Student: What is the target, and where does the binder sit?

Tutor: It is a fibronectin type III domain-containing protein from a Deltaproteobacteria bacterium, possibly just one domain of it. The site spans a strand, the loop after it and neighbouring residues.

Student: The target sequence is: MPLENVTNLQATLGHEKVTFTWTNPTDSDFARVMIRFRTDGTTVPNGDGGEIAGSPGQTGSYVHHNLDPTKRYYYSFFIYDTSGNYSHTVHIMVQQLAANHDPVIE

The starting 69-residue minibinder is: SYNLTATKKGKTYIINVSPDPNEPFQIVAGSKKIAKEILKDDFGLSDDEIKDVFKQLGDDDDDDEDEDD

A model of the two together, with the target as the first chain:
Amino acid sequence: MPLENVTNLQATLGHEKVTFTWTNPTDSDFARVMIRFRTDGTTVPNGDGGEIAGSPGQTGSYVHHNLDPTKRYYYSFFIYDTSGNYSHTVHIMVQQLAANHDPVIE
Amino acid sequence: SYNLTATKKGKTYIINVSPDPNEPFQIVAGSKKIAKEILKDDFGLSDDEIKDVFKQLGDDDDDDEDEDD
Repeated sequence: MPLENVTNLQATLGHEKVTFTWTNPTDSDFARVMIRFRTDGTTVPNGDGGEIAGSPGQTGSYVHHNLDPTKRYYYSFFIYDTSGNYSHTVHIMVQQLAANHDPVIE
Repeated sequence: SYNLTATKKGKTYIINVSPDPNEPFQIVAGSKKIAKEILKDDFGLSDDEIKDVFKQLGDDDDDDEDEDD
């Protein structure tokens, strides 16, 4: 049986951070939420995100600290179950501030 | 082909992009300008298509830009 993904997935923007909250799937096989991210135009500079264990139907959360608020972050959320199966992916892109530009520095 | 819904929570713009029911994509942007840039850059939308997305929030993006300095 393929897993459902998280529901109520929300990203709250903070000072150089993003807080994600969600509700775990209710499938009894649910084990953890897998989180991966990348930035625009680069390899991921500082890691894979996280692996958040929990119980079916429980609220989960994850905080990504020390972001560059001008960069576009591409997050992927997917579920890992006790049988070793992965769900499909839910994607979130986050950017807090416009990339700075100075067409001519005077 | 894309189903695009937009909401605003506080100062944050949230746009859900569903190309088909399988793998939704969500944009979370700190300003309207950034949300528009993501729609152009990553989804290839035209200016007119972007205007249609933001109609869901109420007014178009041509409000009160040219009233006075």

How do they meet?

Tutor: The binder's third strand pairs with the target backbone at His91, Met93 and Gln95, while its first helix lies over target Arg72, Tyr74 and Met93. All structures and binding outcomes here are model predictions, not assay measurements.

Student: The start is our reference. What about E23T, F25Y, I34H and D41W? Binder Glu23 grazes target Thr89 and His91, Phe25 rests on His91 and Met93, Ile34 on Gln95, Leu97 and Ala98, and Asp41 salt-bridges Arg72.

Tutor: Computed binding goes far down, with no reliable pose. Losing both a hydrophobic contact and a charge pair may be responsible.

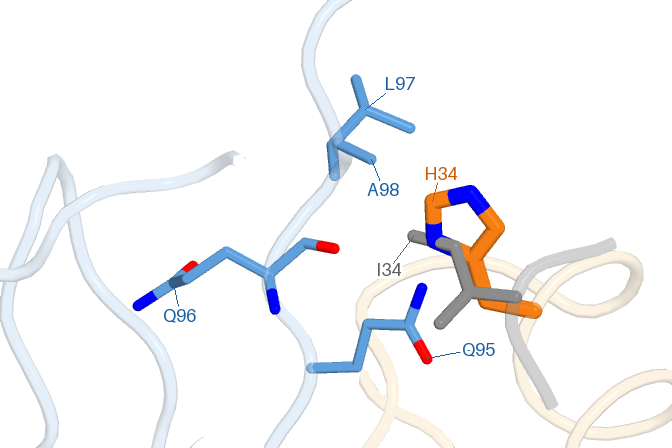
I34H beside target Gln95, Leu97 and Ala98, with the old side chain gray, the new orange and target residues blue. Throughout, dashed lines are the polar contacts of just the one model drawn; only those that persist from model to model count as bonds in the text.

Student: And E23M, P24Y, F25Y and E37Q? Binder Pro24 hydrogen-bonds to target His91 through its backbone, and Glu37 brushes Arg72.

Tutor: This scores level with the reference, which stays. Tyr24 keeps that bond and reaches target Val90, and Tyr25 packs as phenylalanine does, so the strand pairing seems undisturbed.

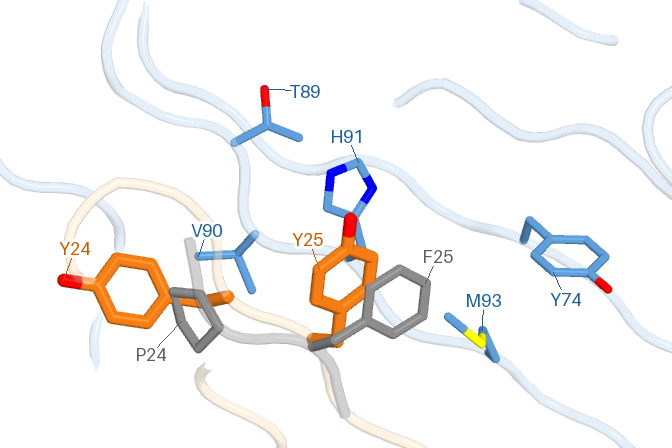
P24Y and F25Y near target Val90, His91 and Met93.

Student: Next come E23T, A29L, G30N and E37W. Binder Ala29 skims target Leu13 and Gln95, and Gly30 bonds to Gln95's backbone.

Tutor: It underperforms badly in silico, and its placement is uncertain. Glycine may permit a backbone shape that this loop needs.

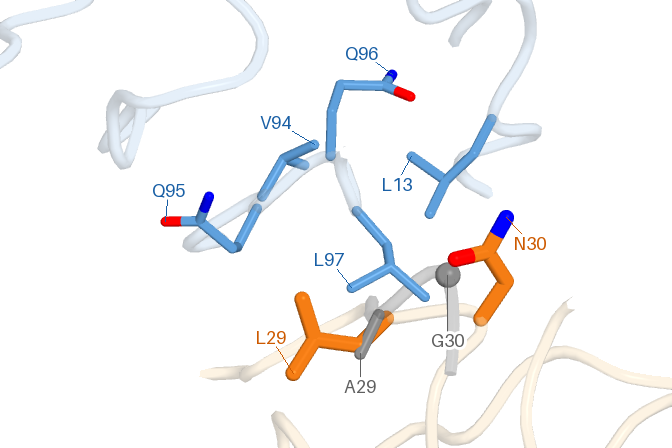
G30N and A29L near target Leu13 and Gln95.

Student: What of N3T, S18I, D20S and D42N? Only binder Asp42 has steady contacts: a salt bridge to target Arg72, a hydrogen bond to Tyr74, and packing on Tyr74 and Met93.

Tutor: The predicted effect is neutral. Asn42 hydrogen-bonds to both Arg72 and Tyr74, suggesting the charge is dispensable.

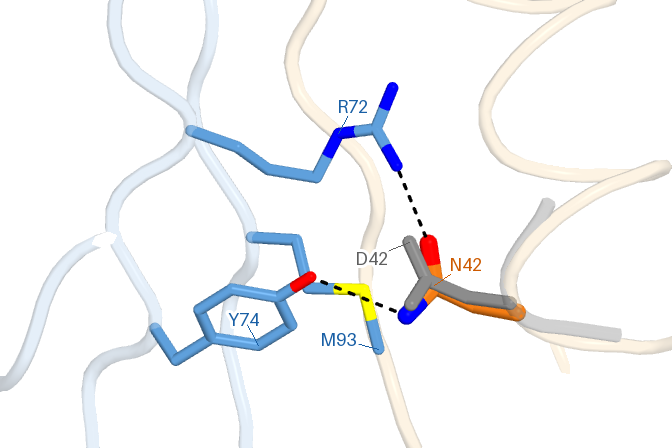
D42N with target Arg72, Tyr74 and Met93.

Student: Consider N22T, I27F, A29K and I34M. Binder Asn22 lightly touches target His88, and Ile27 Met93, while Ile34 covers the target's loop.

Tutor: It scores far below the reference and finds no dependable pose. Larger side chains may crowd the space between strand and helix.

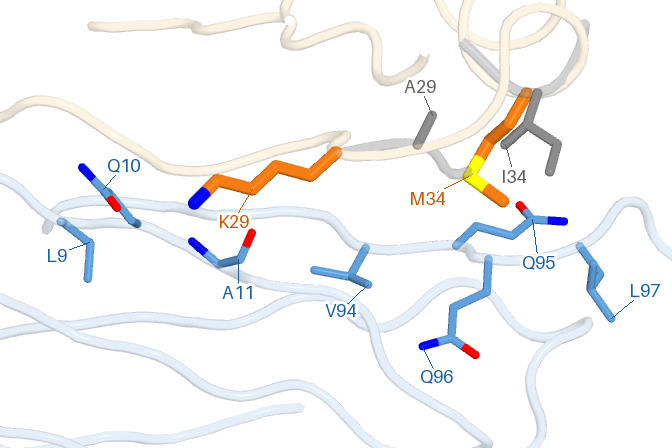
I34M and A29K, overlaid on the earlier pose, near target Val94 to Leu97.

Student: How about E23V, A29L, E37R and D42T, where binder Asp42 again gives up its hold on target Arg72 and Tyr74?

Tutor: Computed binding holds steady. Thr42 has no lasting contact, and binder Ile38, Asp41 and Phe43 lose theirs. However, Arg37 bonds to target Ala99's backbone, Gly30 and Ser31 to Gln96's, and Lys33 packs on Ala98. This shifted grip probably compensates.

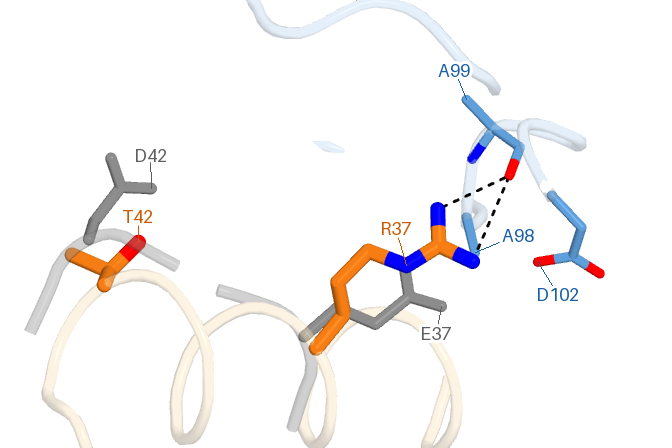
D42T and E37R, with the old binder overlaid on the new pose, and target Ala98, Ala99 and Asp102.

Student: Then F25W, I34E, I38Y and D41G? Binder Ile38 lies against target Arg72, Asp41's partner.

Tutor: The predicted effect is strongly negative. Trp25 and Tyr38 touch more of the target, but Glu34 loses Leu97 and Ala98, and the salt bridge and Gly30's backbone bond disappear. Added bulk apparently cannot replace those contacts.

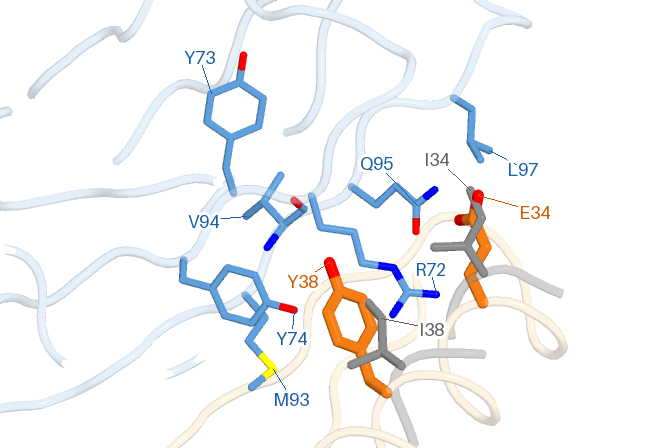
I38Y and I34E near target Arg72, Tyr74, Met93 and Gln95.

Student: Take Q26F, V28A, S31N and I38D. Binder Gln26 pairs with target His91 and Met93 and packs on Ile92. Val28 pairs with Met93 and Gln95 and packs on Ala11 and Leu13, while Ser31 grazes Gln96.

Tutor: Computed binding drops steeply, leaving no trustworthy pose. Alanine could underfill valine's hydrophobic patch, and it favors strands less.

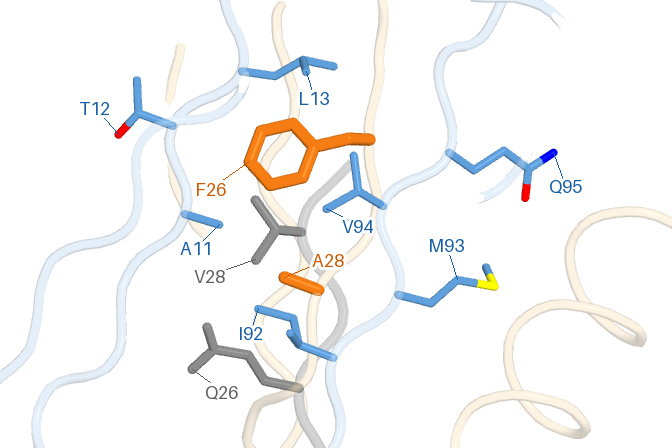
V28A and Q26F near target Ala11, Leu13 and Ile92.

Student: What about P24Y, I27Y, A29T and D41W, with binder Asp41 the side chain holding target Arg72?

Tutor: It underperforms in silico. Tyr24 meets target Val90, Tyr27 meets Met93, Thr29 bonds to Gln95, and Gly30's bond moves to Gln96. Trp41 has no steady partner, Phe25 loses Met93 and Ile34 loses Leu97, which may outweigh the gains.

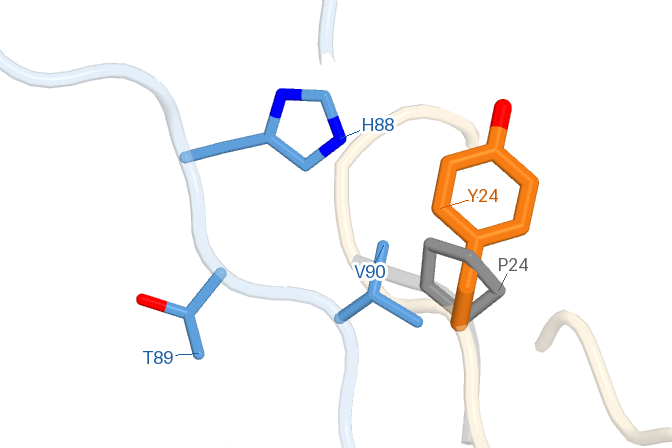
P24Y beside target His88, Thr89 and Val90.

Student: And K9G, F25M, I34N and I38V? Binder Lys9 just reaches target Gln10, and the others pack on His91, Met93, Arg72 and the loop.

Tutor: That scores far below the reference, with no clear pose. Altering the ring and both isoleucines together plausibly weakens the hydrophobic face.

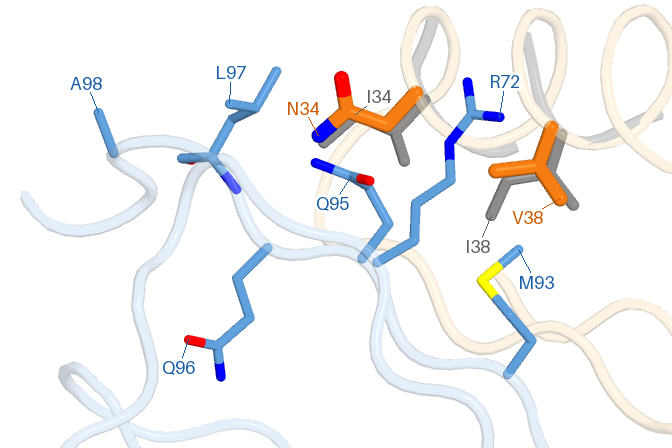
I34N and I38V near target Arg72, Met93 and Leu97.

Student: Now N22L, I27V, S31I and F43V. Binder Phe43 leans on target Met93, and the rest make glancing contact.

Tutor: The predicted effect is sharply negative, and the pose is unresolved. Shrinking Ile27 and Phe43 might loosen the binder's own core.

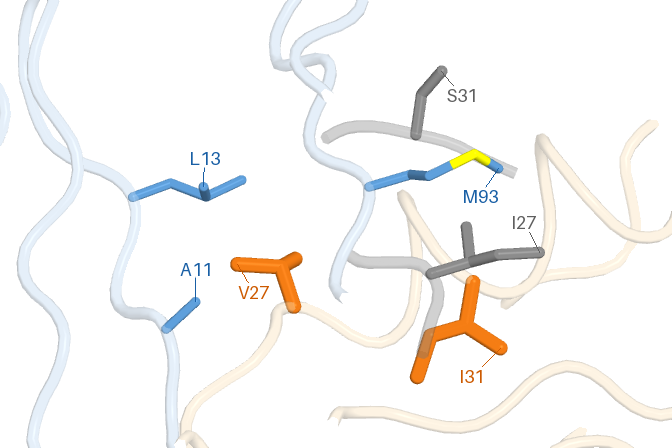
I27V and S31I, overlaid on the earlier pose, near target Ala11, Leu13 and Met93.

Student: What of P24L, Q26M, S31Y and I38T? Binder Pro24 and Gln26 pair with the target strand, and Ile38 contacts Arg72.

Tutor: It underperforms heavily in silico. The pairing survives and Tyr31 reaches target Leu97 and Ala98, but Thr38 trades Arg72 for Met93. Binder Phe25 and Asp42 lose Met93, and Ile34 loses Ala98, so the helix may sit less well.

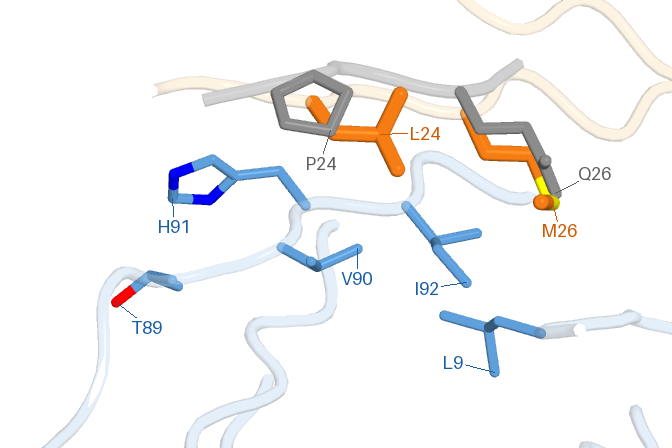
Q26M and P24L near target Leu9, Val90 and Ile92.

Student: How about P24S, V28Q, I34Y and F43A? These positions touch target His91, Leu13, Leu97 and Met93, respectively.

Tutor: Computed binding falls a long way, without a credible pose. Polar glutamine likely suits the Ala11 and Leu13 patch poorly, though any of these substitutions could contribute.

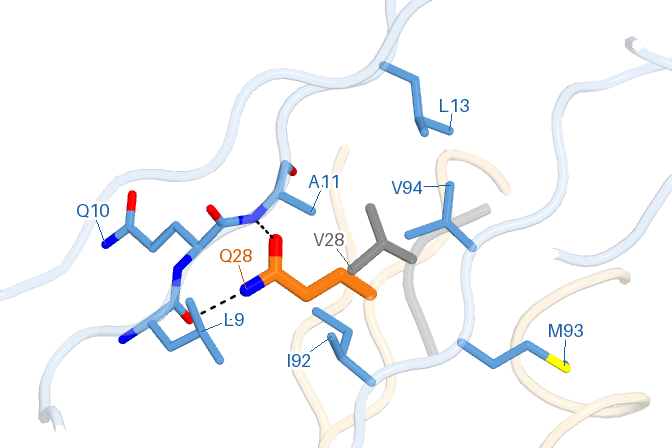
V28Q near target Ala11, Leu13 and Val94.

Student: Consider E23S, A29M, I38S and D42W. Binder Ile38 and Asp42 both engage target Arg72.

Tutor: It scores far below the reference. Met29 packs along target Met93 to Gln95, but Ser38 hardly touches anything, Trp42 packs without polar bonds, and Phe43 loses Met93. The helix probably fits worse.

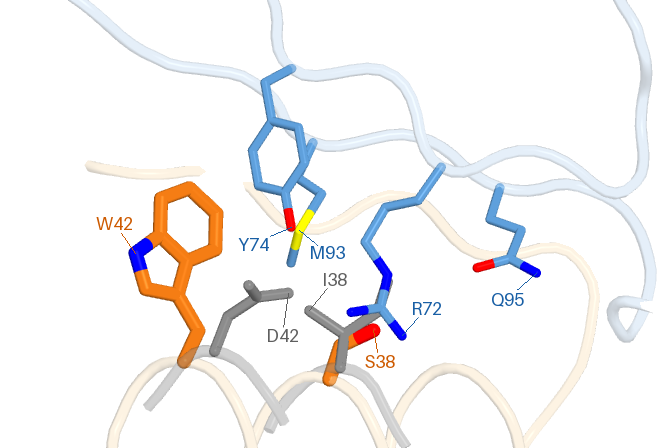
D42W and I38S with target Arg72, Tyr74 and Met93.

Student: Next, N3T, P19A, P24K and Q26M. Binder Asn3 and Pro19 lack steady contacts, Pro24 bonds to target His91, and Gln26 lies on Ile92.

Tutor: This outperforms the reference in silico and replaces it, so all four substitutions carry forward. The backbone bonds persist, and Val28 adds target Val94. Methionine may suit hydrophobic Ile92, and removing prolines may help the strands. Still, Q26M also appears in a much poorer design, and no substitution is isolated.

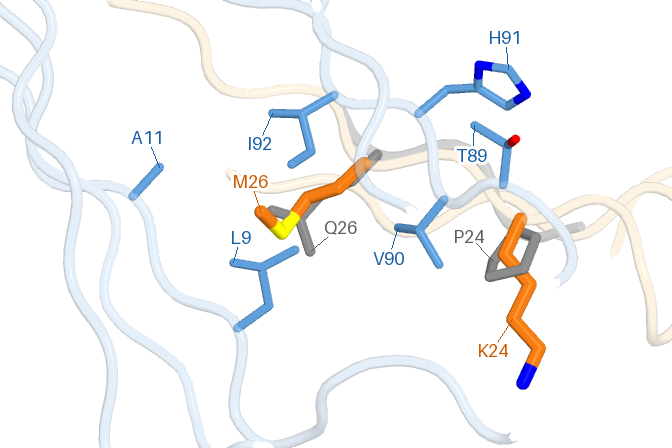
Q26M and P24K near target Leu9, His91 and Ile92.

Student: On that reference, what about F25Y, L57I, D59E and D61G? Only binder Phe25 steadily touches the target, at His91 and Met93.

Tutor: Computed binding goes up, making this the reference. Tyr25 keeps the same partners, and Met26 now reaches target Leu9, perhaps improving the packing. F25Y brings no gain in earlier combinations, so the contacts leave the cause unclear.

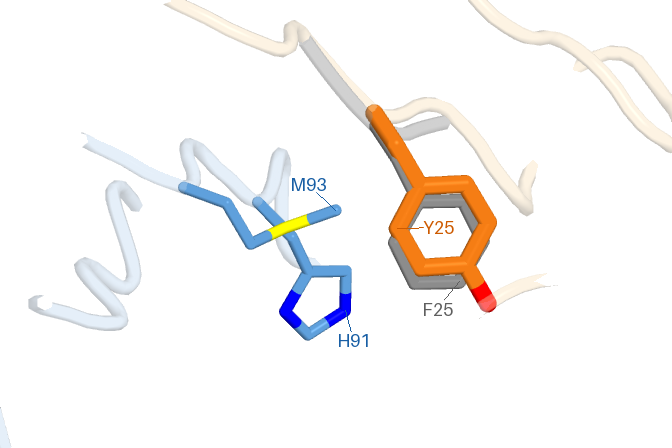
F25Y against target His91 and Met93.

Student: And N22S, K24T, Y25S and D69S? Binder Asn22 now packs on target His88, Lys24 bonds to His91, Tyr25 covers His91 and Met93, and Asp69 has no steady contact.

Tutor: The predicted effect is negative. Ser22 gains a backbone bond to His88, but Thr24 and Ser25 only skim the target. Losing the ring and the His91 bond is the likely cost.

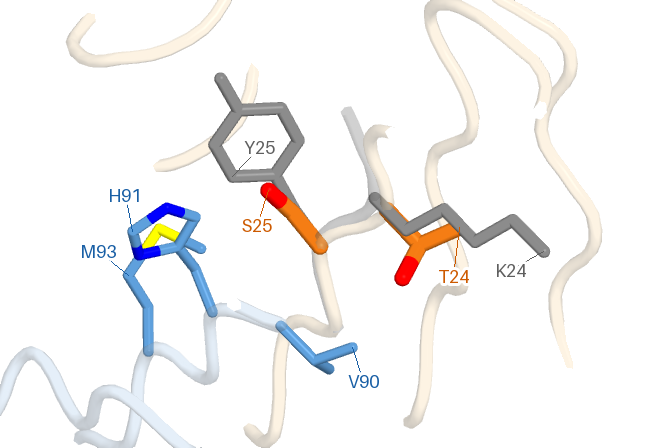
K24T and Y25S near target Val90, His91 and Met93.

Student: Which design is best overall?

Tutor: The one carrying N3T, P19A, P24K, F25Y, Q26M, L57I, D59E and D61G. It scores far above the start, with a confidently predicted interface: SYTLTATKKGKTYIINVSADPNEKYMIVAGSKKIAKEILKDDFGLSDDEIKDVFKQIGEDGDDDEDEDD

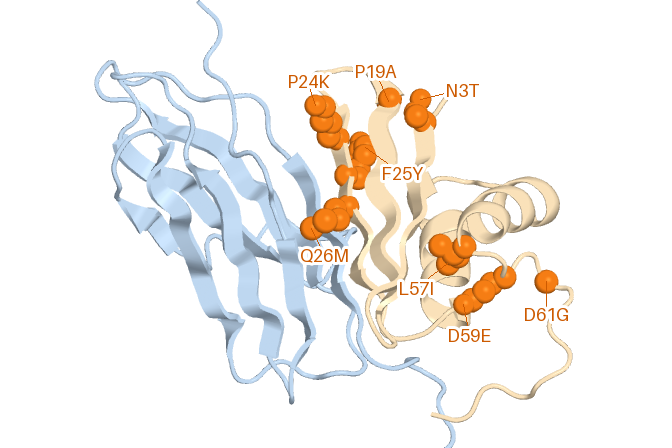
The final complex, with the target pale blue, the binder pale orange and side chains differing from the start as orange spheres.

Student: So what does this target want?

Tutor: The predictions favor backbone pairing from binder positions 24, 26, 28 and 30 to target His91, Met93 and Gln95. They favor phenylalanine or tyrosine at 25 over His91 and Met93, methionine at 26 toward Leu9 and Ile92, and valine at 28 against Ala11, Leu13 and Val94.

On the helix, they favor Ile34 against the target's loop, Ile38 by Arg72 and Phe43 on Met93. Binder Asp41 and Asp42 complement target Arg72, although position 42 tolerates asparagine or threonine.

Avoid shrinking the hydrophobic side chains, making them polar, or adding bulk just to gain contacts. Every design replacing binder Val28, Gly30, Ile34, Ile38 or Phe43 scores far lower, though always alongside other substitutions, so each position's share remains an inference.